Interviewer: The site on this Bradyrhizobium PEPxxWA-CTERM sorting domain-containing protein mixes aromatic rings with small polar groups, across strands and loops. A binder has to cover the rings without stranding the polar groups, and ours is a helical minibinder of 88 residues.

The target sequence is: MKSLKAMVTAAALAFGAICANPISSAHADIIWNLSDLQFVLPNGSSDGGTLNGTFAINVYGYNGPVHIVTTTGIAMTGDVYTGVWNSNINNPTDTVTIFLSDGLAYQRYIQLTFANPLTVPGVDAIVGGAGGQSFECNNWSCSGGIRYIADGAVAISSAVPEPSSWAMMCLGFAAVGFLAFQRKRKVAVGI

The starting binder is: SSAKERAIAKVKIALYYGRQVLKELEDGASLEDVVEDLNELRPINELLIDLIKDIIFGETGEYRSVEEVIEKIKKMIEAFEEELEELQ

Predicted complex (target, then binder):
């Protein structure tokens, strides 16, 4: 049996495939930050639990990462939420309510309702308060426990959209080429 | 007010949809067909439909295997049945 010639053209094909293979939309995600949100019980007293993390929304629907962590309080144990529901892509200027999923475990979820659409970066007030529209439930019907986001909470987003990963890679190659050209200019004297 | 009655109804609706999706998958429907059916039903209960869609897709947005989705939906149904029992 004759040995096969192994030809590996990894570098050129990998670069071409990356730049020719758009991984995401040209539209940037809006990354909303939630910092030290406090929970209250249905009677309005402090739960002692907190909420921290981020979620992403875009004009075509939610397709960015979610990482939201709650801590244990009087009403329920803390949890980690990595899914997002119902970030409405059909009418993105009207999206004010999202749901955060912890997967299948006991059907726990968070509902967040905002004063303004999530498609506009900046600061957005969370509609909170005991019995309000922003809460965490320990099961689907909330019969296993419920706690509300205290009044006065806000989400804060970056005003600068993140470009796609393929665009960043292409810009990186262009920047390296530019710096190499500048180095040659410094050395070239008399021509 | 009838908060308990609303909780029971919410869980019964979740059980109905969960059992229908399970039946479709066990009858050999593809995940793509189930998602299409879910999208047609979404206006009736957006939150529940989106929960079931979250079960169908993995962390990278790819379809899970049919076998994995069936197991997750069975666990979801068991959780709703347990919740209903506690409410009644």
């Amino acid at each position: 049996m004759k040995s096969l010639k192994a030809m590996v053209t990894a570098a050129a094909l990998a670069f071409g495939a990356i730049c020719a293979n758009p991984i995401s939309s040209a539209h940037a995600d809006i990354i909303w930050n939630l910092s030290d949100l406090q929970f209250v019980l249905p009677n309005g007293s402090s739960d002692g639990g907190t909420l921290n993390g981020t979620f992403a929304i875009n004009v075509y629907g939610y397709n960015g990462p979610v990482h939201i962590v709650t801590t244990t309080g009087i009403a329920m144990t803390g949890d980690v939420y990595t899914g997002v529901w119902n970030s409405n892509i059909n009418n993105p200027t009207d999206t004010v309510t999202i749901f955060l999923s912890d997967g299948l475990a006991y059907q726990r979820y968070i509902q967040l309702t905002f004063a303004n659409p999530l498609t506009v970066p900046g600061v957005d007030a969370i509609v909170g308060g005991a019995g309000g529209q922003s809460f965490e439930c320990n099961n689907w019907s909330c019969s296993g426990g419920i706690r509300y986001i205290a009044d006065g909470a806000v989400a804060i987003s970056s005003a600068v959209p993140e470009p796609s990963s393929w665009a960043m890679m292409c810009l990186g190659f262009a920047a390296v080429g530019f710096l190499a050209f500048q180095r040659k200019r410094k050395v070239a004297v008399g021509i | 007010s009838s908060a308990k009655e609303r909780a029971i109804a919410k869980v019964k609706i979740a059980l109905y949809y969960g059992r229908q999706v399970l039946k479709e998958l066990e009858d050999g429907a593809s995940l793509e067909d189930v998602v299409e059916d879910l999208n047609e039903l979404r206006p009736i209960n957006e939150l529940l439909i989106d929960l079931i869609k979250d079960i169908i897709f993995g962390e990278t947005g790819e379809y899970r295997s049919v076998e994995e989705v069936i197991e997750k939906i069975k666990k979801m149904i068991e959780a709703f049945e347990e919740e209903l029992e506690e409410l009644q």

How should we read the comparisons?

Designer: All structures and binding effects here are model predictions, so experiments might show something different. Each mutant is made from, and compared with, the best design so far, which I call the parent sequence.

Interviewer: What does K10W+A14V+L47W do?

Designer: Predicted affinity falls sharply. In the parent, binder K10 hydrogen-bonds to the target's Y109 and W140 backbone, while A14 and L47 lie against that tryptophan. Larger side chains may crowd it, but the mutant has no reliable pose to confirm this.

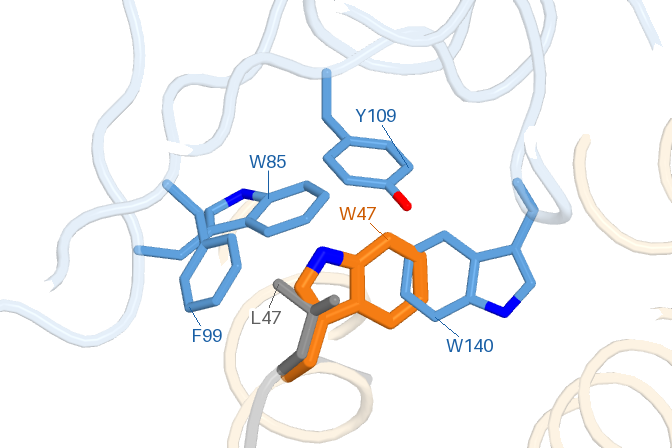
L47W is overlaid near target W85, F99, Y109 and W140, with the old side chain gray, the new one orange and target residues blue. Only one of the repeated predictions is pictured each time, with dashes for its possible hydrogen bonds; only those that persist from model to model count as bonds in the text.

Interviewer: And A7H+L51Q+K72I?

Designer: It comes out far behind in the prediction, with its placement uncertain. Binder A7 only grazes the target and K72 has no stable contact. L51, on helix 3, rests against target W85 and W140, so a polar amide there is a plausible cause.

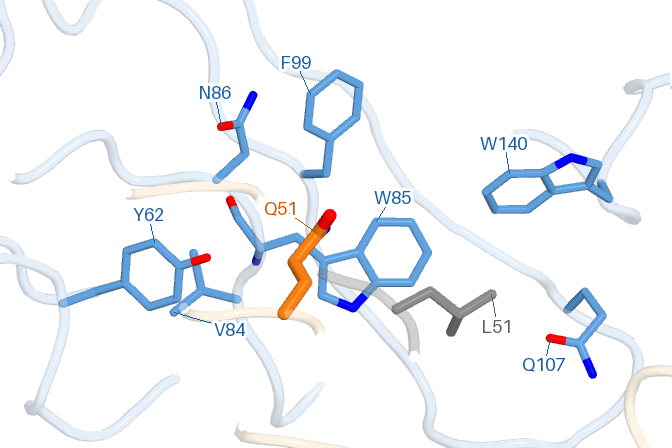
L51Q is overlaid near target W85, F99 and W140.

Interviewer: What about E46N+K72R+E83Q?

Designer: The predicted effect is negative. Binder E46 hydrogen-bonds to target N86, and E83, on helix 4, to S141 and the backbone there. Amides can hydrogen-bond too, but lack the charge, and asparagine is shorter. No dependable pose shows which change matters.

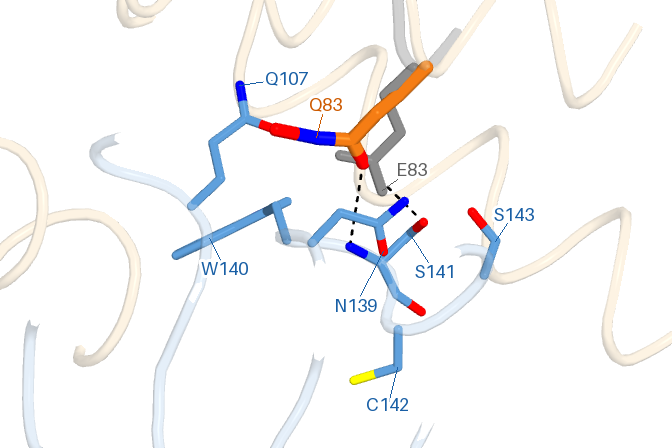
E83Q is shown with target N139, W140 and S141.

Interviewer: How does E46R+L48I+F80T fare?

Designer: Predicted affinity decreases. Binder L48 and F80 both touch target W140, and threonine would cover much less of it than phenylalanine. The charge at 46 also reverses, and the uncertain pose leaves these effects entangled.

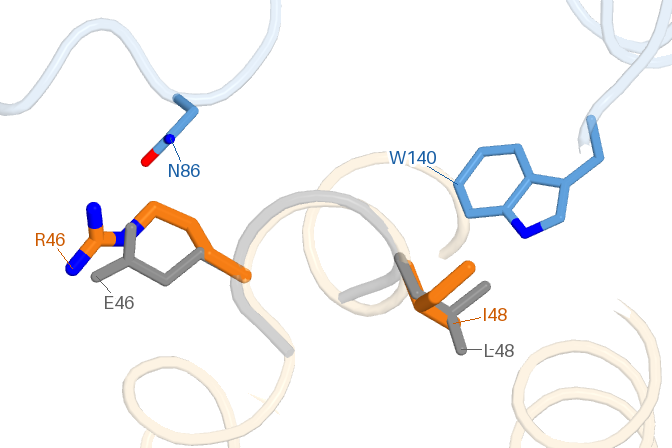
E46R+L48I is overlaid near target N86 and W140.

Interviewer: What happens with L47V+I55A+E83A?

Designer: It is predicted to be strongly deleterious, and no clear pose emerges. Valine shortens the binder's reach toward target W85, F99, Y109 and W140, and alanine cannot make E83's side-chain hydrogen bonds. Binder I55 has no lasting target contact to lose.

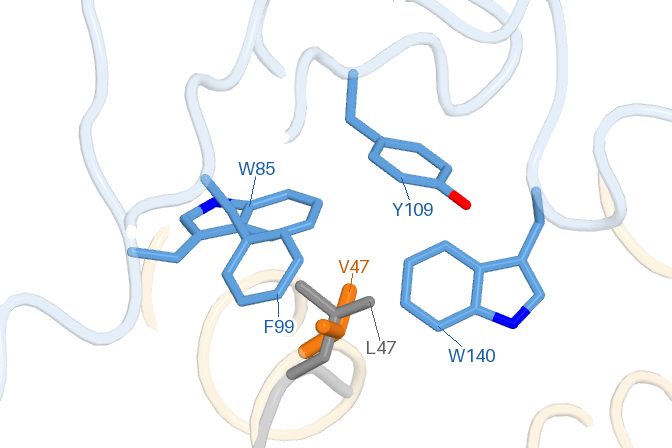
L47V is overlaid near target W85, F99, Y109 and W140.

Interviewer: And E83L alone?

Designer: Predicted affinity falls steeply. Leucine could still pack, but cannot hydrogen-bond to the target's W140 and S141. Although the mutant's pose is unresolved, I infer that this loop needs a polar partner.

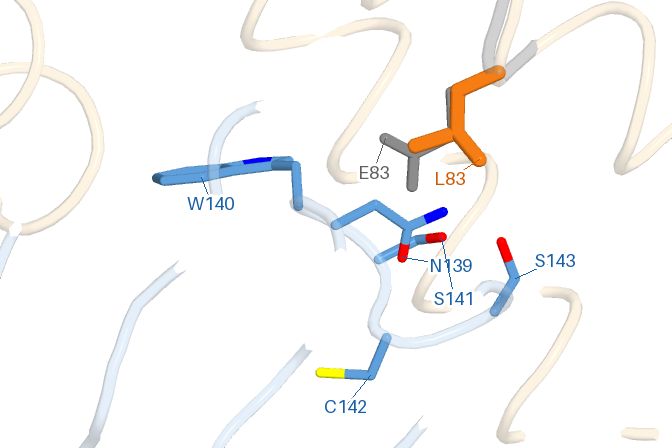
E83L is overlaid near target N139, W140 and S141.

Interviewer: What does K10E+I73R+L87S give?

Designer: A large decrease in predicted affinity, without a trustworthy pose. Binder I73 has no steady hold on the target, and L87 just brushes it. On helix 1, glutamate cannot replace lysine as a hydrogen-bond donor, though the other substitutions may contribute.

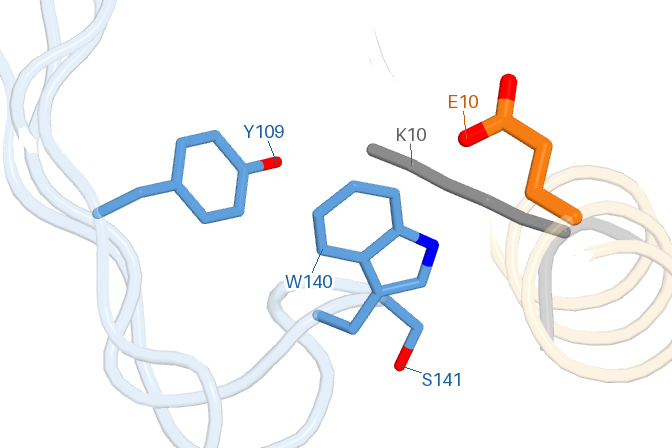
K10E is overlaid near target Y109, W140 and S141.

Interviewer: How about L47F?

Designer: It comes out behind in the prediction. Binder L47 sits among the target's aromatic rings, but adding another ring yields no convincing pose. Shape may matter more here than extra hydrophobic surface.

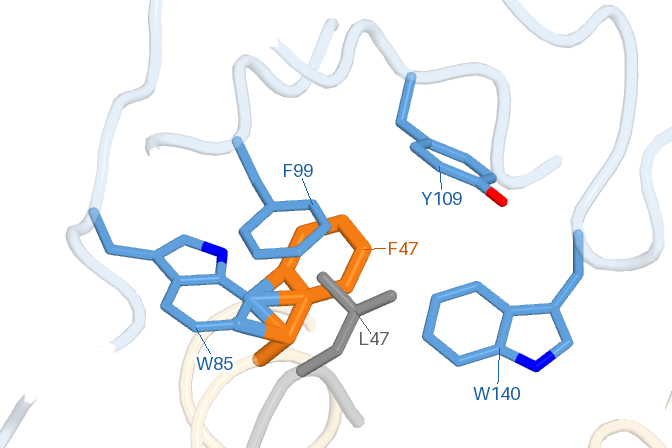
L47F is shown with target W85, F99, Y109 and W140.

Interviewer: What is the result for D54Y+I55E+F80A?

Designer: The predicted effect is strongly negative. Binder D54 touches target W85 and hydrogen-bonds to S101, while F80 covers Q107 and W140. Both positions change greatly, and 55 gains a charge. With the pose in doubt, I cannot single out a cause.

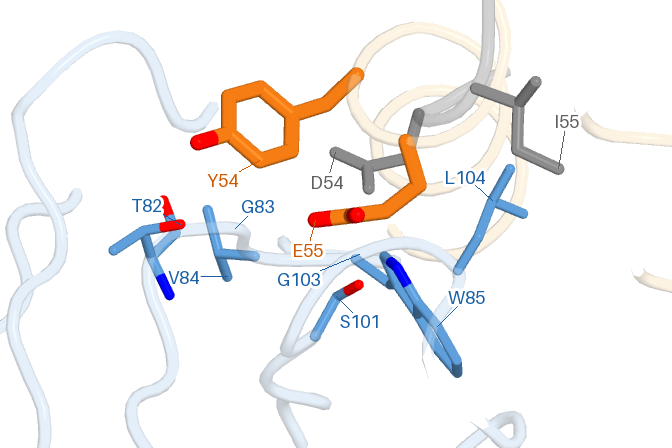
D54Y+I55E is overlaid near target V84, W85 and S101.

Interviewer: And A14M+L47H+A79T?

Designer: Predicted affinity decreases greatly, and the binder's position is unclear. Methionine adds bulk beside target W140, and histidine brings a polar ring to a hydrophobic contact. Either could interfere, whereas binder A79 only skims target Q107.

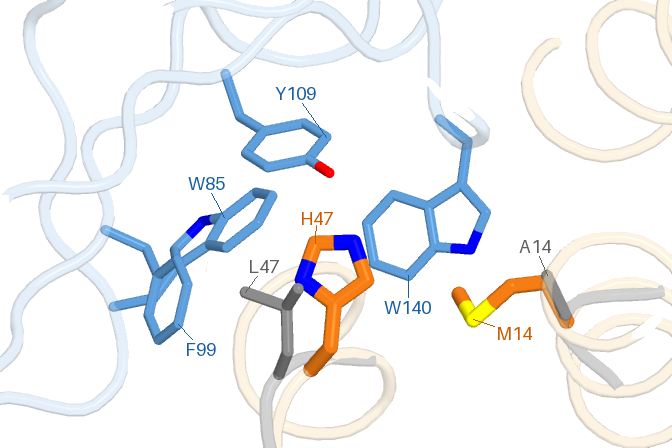
L47H+A14M is overlaid near target W85, F99 and W140.

Interviewer: What about A14S+L47W+L51F?

Designer: This mutant is predicted to be deleterious. All the replaced binder residues touch target W140. Larger rings on neighboring turns of helix 3 may compete for room, although no firm pose supports that reading.

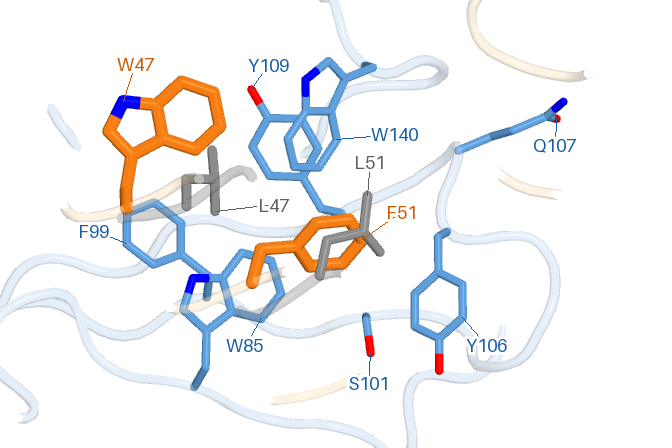
L51F+L47W is shown with target W85, F99, Y109 and W140.

Interviewer: How does L47A+D54Y+E59G compare?

Designer: Predicted affinity rises greatly, making this the parent sequence. The binder shifts, and A47 keeps only target F99 among leucine's former partners, while binder E46 and D50 also reach that ring. Y54 trades the S101 hydrogen bond for packing on target V84, and still touches W85. Loop position 59 makes no stable contact either way.

Shrinking 47 may let the helix settle differently, but no substitution is isolated. D54Y also appears in an earlier losing mutant, so its company seems to matter.

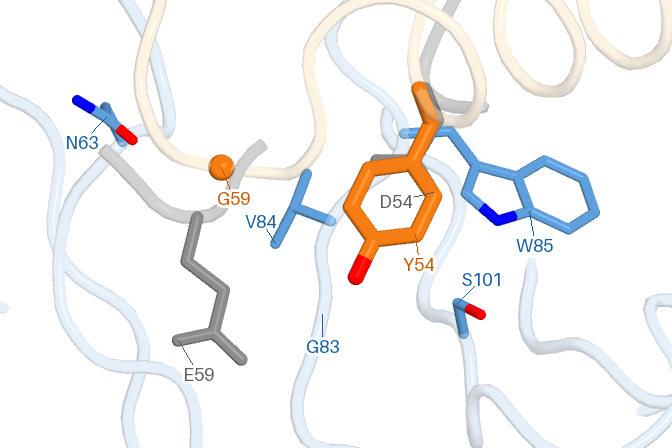
D54Y+E59G is overlaid near target V84, W85 and S101.

Interviewer: On that parent, what does L48A+K72E+F80L do?

Designer: Predicted affinity falls. Binder E72 gains a hydrogen bond and packing with target Y106, and L80 still touches W140, but A48 hardly reaches it. The pose moves, and binder E46 and A79 lose contacts. Thinner coverage of W140 may outweigh the gains.

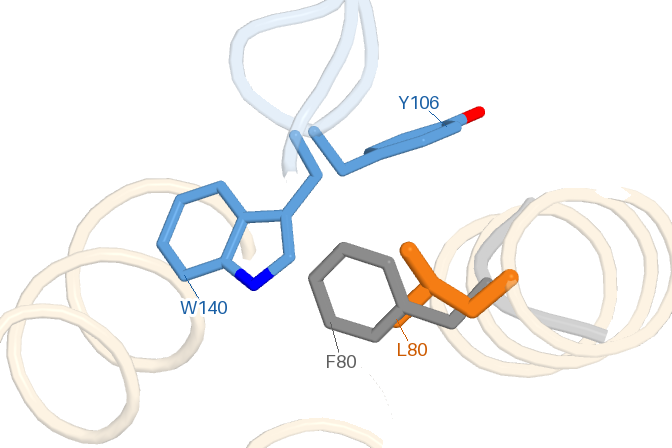
F80L is shown with target Y106 and W140.

Interviewer: And A14N?

Designer: The predicted effect is negative. Binder A14 lies against target W140, but asparagine makes no lasting contact. As the pose shifts, binder L48 also leaves W140, although A47 gains it. A small nonpolar side chain seems better suited to 14.

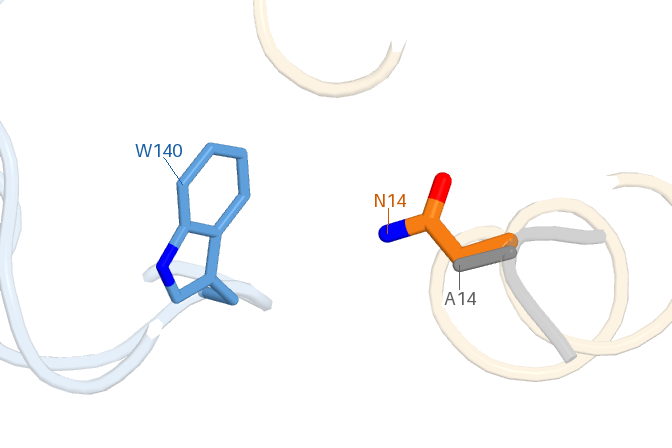
A14N is shown with target W140.

Interviewer: What happens with E46P?

Designer: It comes out far ahead in the prediction and becomes the parent sequence. Where glutamate touches target F99, proline packs on T95. The binder repositions, bringing A7 and V11 against target S141 and letting R42 hydrogen-bond to the P92 backbone. Binder A47 loses F99, D50 loses N86 and L51 loses W85.

Proline is often tolerated near the beginning of a helix, as here, and its compact, rigid ring may favor this new seating.

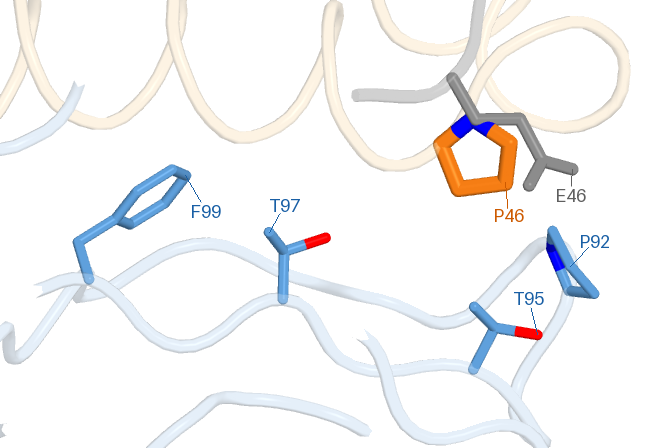
E46P is shown with target P92, T95, T97 and F99.

Interviewer: What about K10M+D50T+G58W?

Designer: Predicted affinity falls a long way, leaving no reliable pose. Methionine removes the amine that bonds to target Y109, and threonine may not preserve binder D50's hydrogen bond to T97. Tryptophan also adds bulk where the binder's loop skims target V84, W85 and N86.

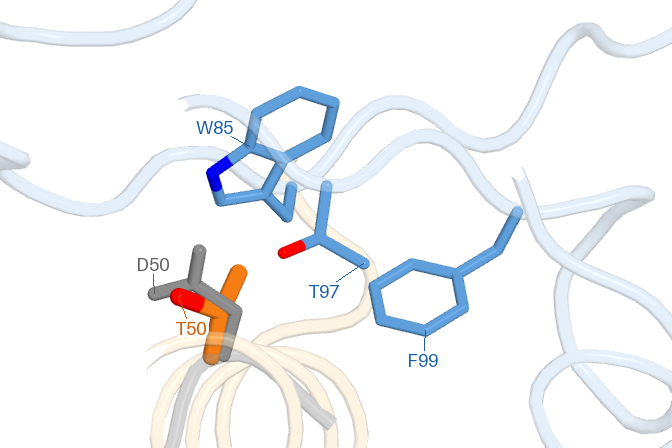
D50T is overlaid near target W85, T97 and F99.

Interviewer: And K10E by itself?

Designer: It is predicted to be highly deleterious. The parent's lysine hydrogen-bonds to target Y109 and packs on S141. The mutant cannot be placed with confidence, but the result suggests that a shorter, negatively charged side chain cannot do this job.

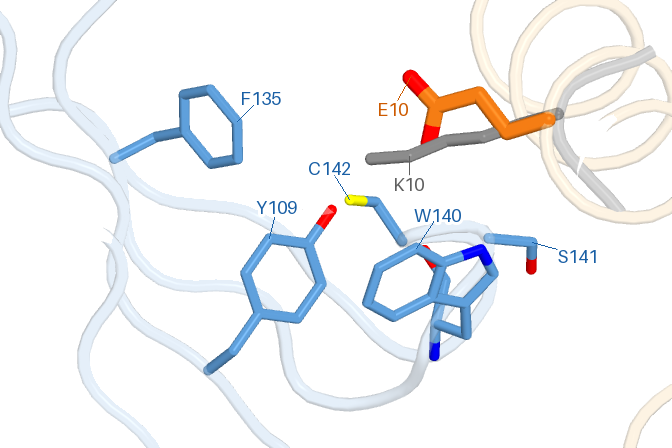
K10E is overlaid near target Y109, W140 and S141.

Interviewer: How does D50L+Y54F+R64W fare?

Designer: Predicted affinity decreases markedly. Binder L50 touches target W85 instead of T97 and F99, losing the hydrogen bond. F54 still packs but, without tyrosine's hydroxyl, no longer bonds to the target's D102 backbone, and W64 loses arginine's salt bridge to D102. The shifted binder also gives up the contacts of A7 and V11 and R42's bond to target P92. Hydrophobic packing apparently cannot replace this set of polar links.

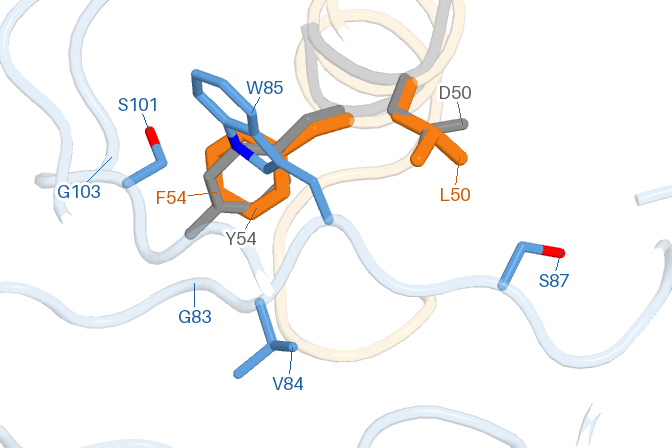
Y54F+D50L is overlaid near target G83, W85 and S101.

Interviewer: Which design is best overall?

Designer: The one carrying E46P+L47A+D54Y+E59G, which comes out far ahead of the start in the prediction and has a confidently modelled interface.

Its sequence is: SSAKERAIAKVKIALYYGRQVLKELEDGASLEDVVEDLNELRPINPALIDLIKYIIFGGTGEYRSVEEVIEKIKKMIEAFEEELEELQ

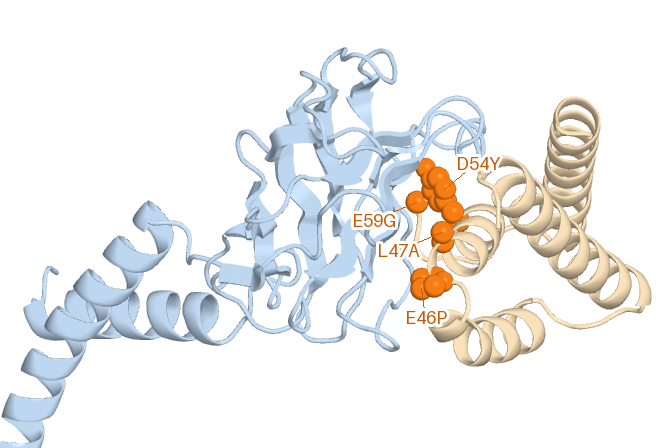
The final complex shows the target in pale blue and the binder in pale orange, with side chains that differ from the start as orange spheres.

Interviewer: So what does this target want from a binder?

Designer: The predictions favor nonpolar cover for target W140, supplied by a small A14 and the larger L48, L51 and F80. Binder L51 and F80 also meet target Y106. On helix 3, they favor proline at 46 against target T95, together with alanine at 47 and tyrosine at 54, which spreads over target V84, W85 and F99 and bonds to the D102 backbone.

Around that packing, they favor polar partners: binder K10 for target Y109, E83 for N139 and S141, D50 for T97, R42 for the backbone at P92 and T95, and R64 for D102.

Single substitutions argue against glutamate at 10, asparagine at 14, and, in the starting design, phenylalanine at 47 and leucine at 83. Combined substitutions suggest, less directly, avoiding thinner coverage of target W140 and the exchange of polar contacts for hydrophobic bulk.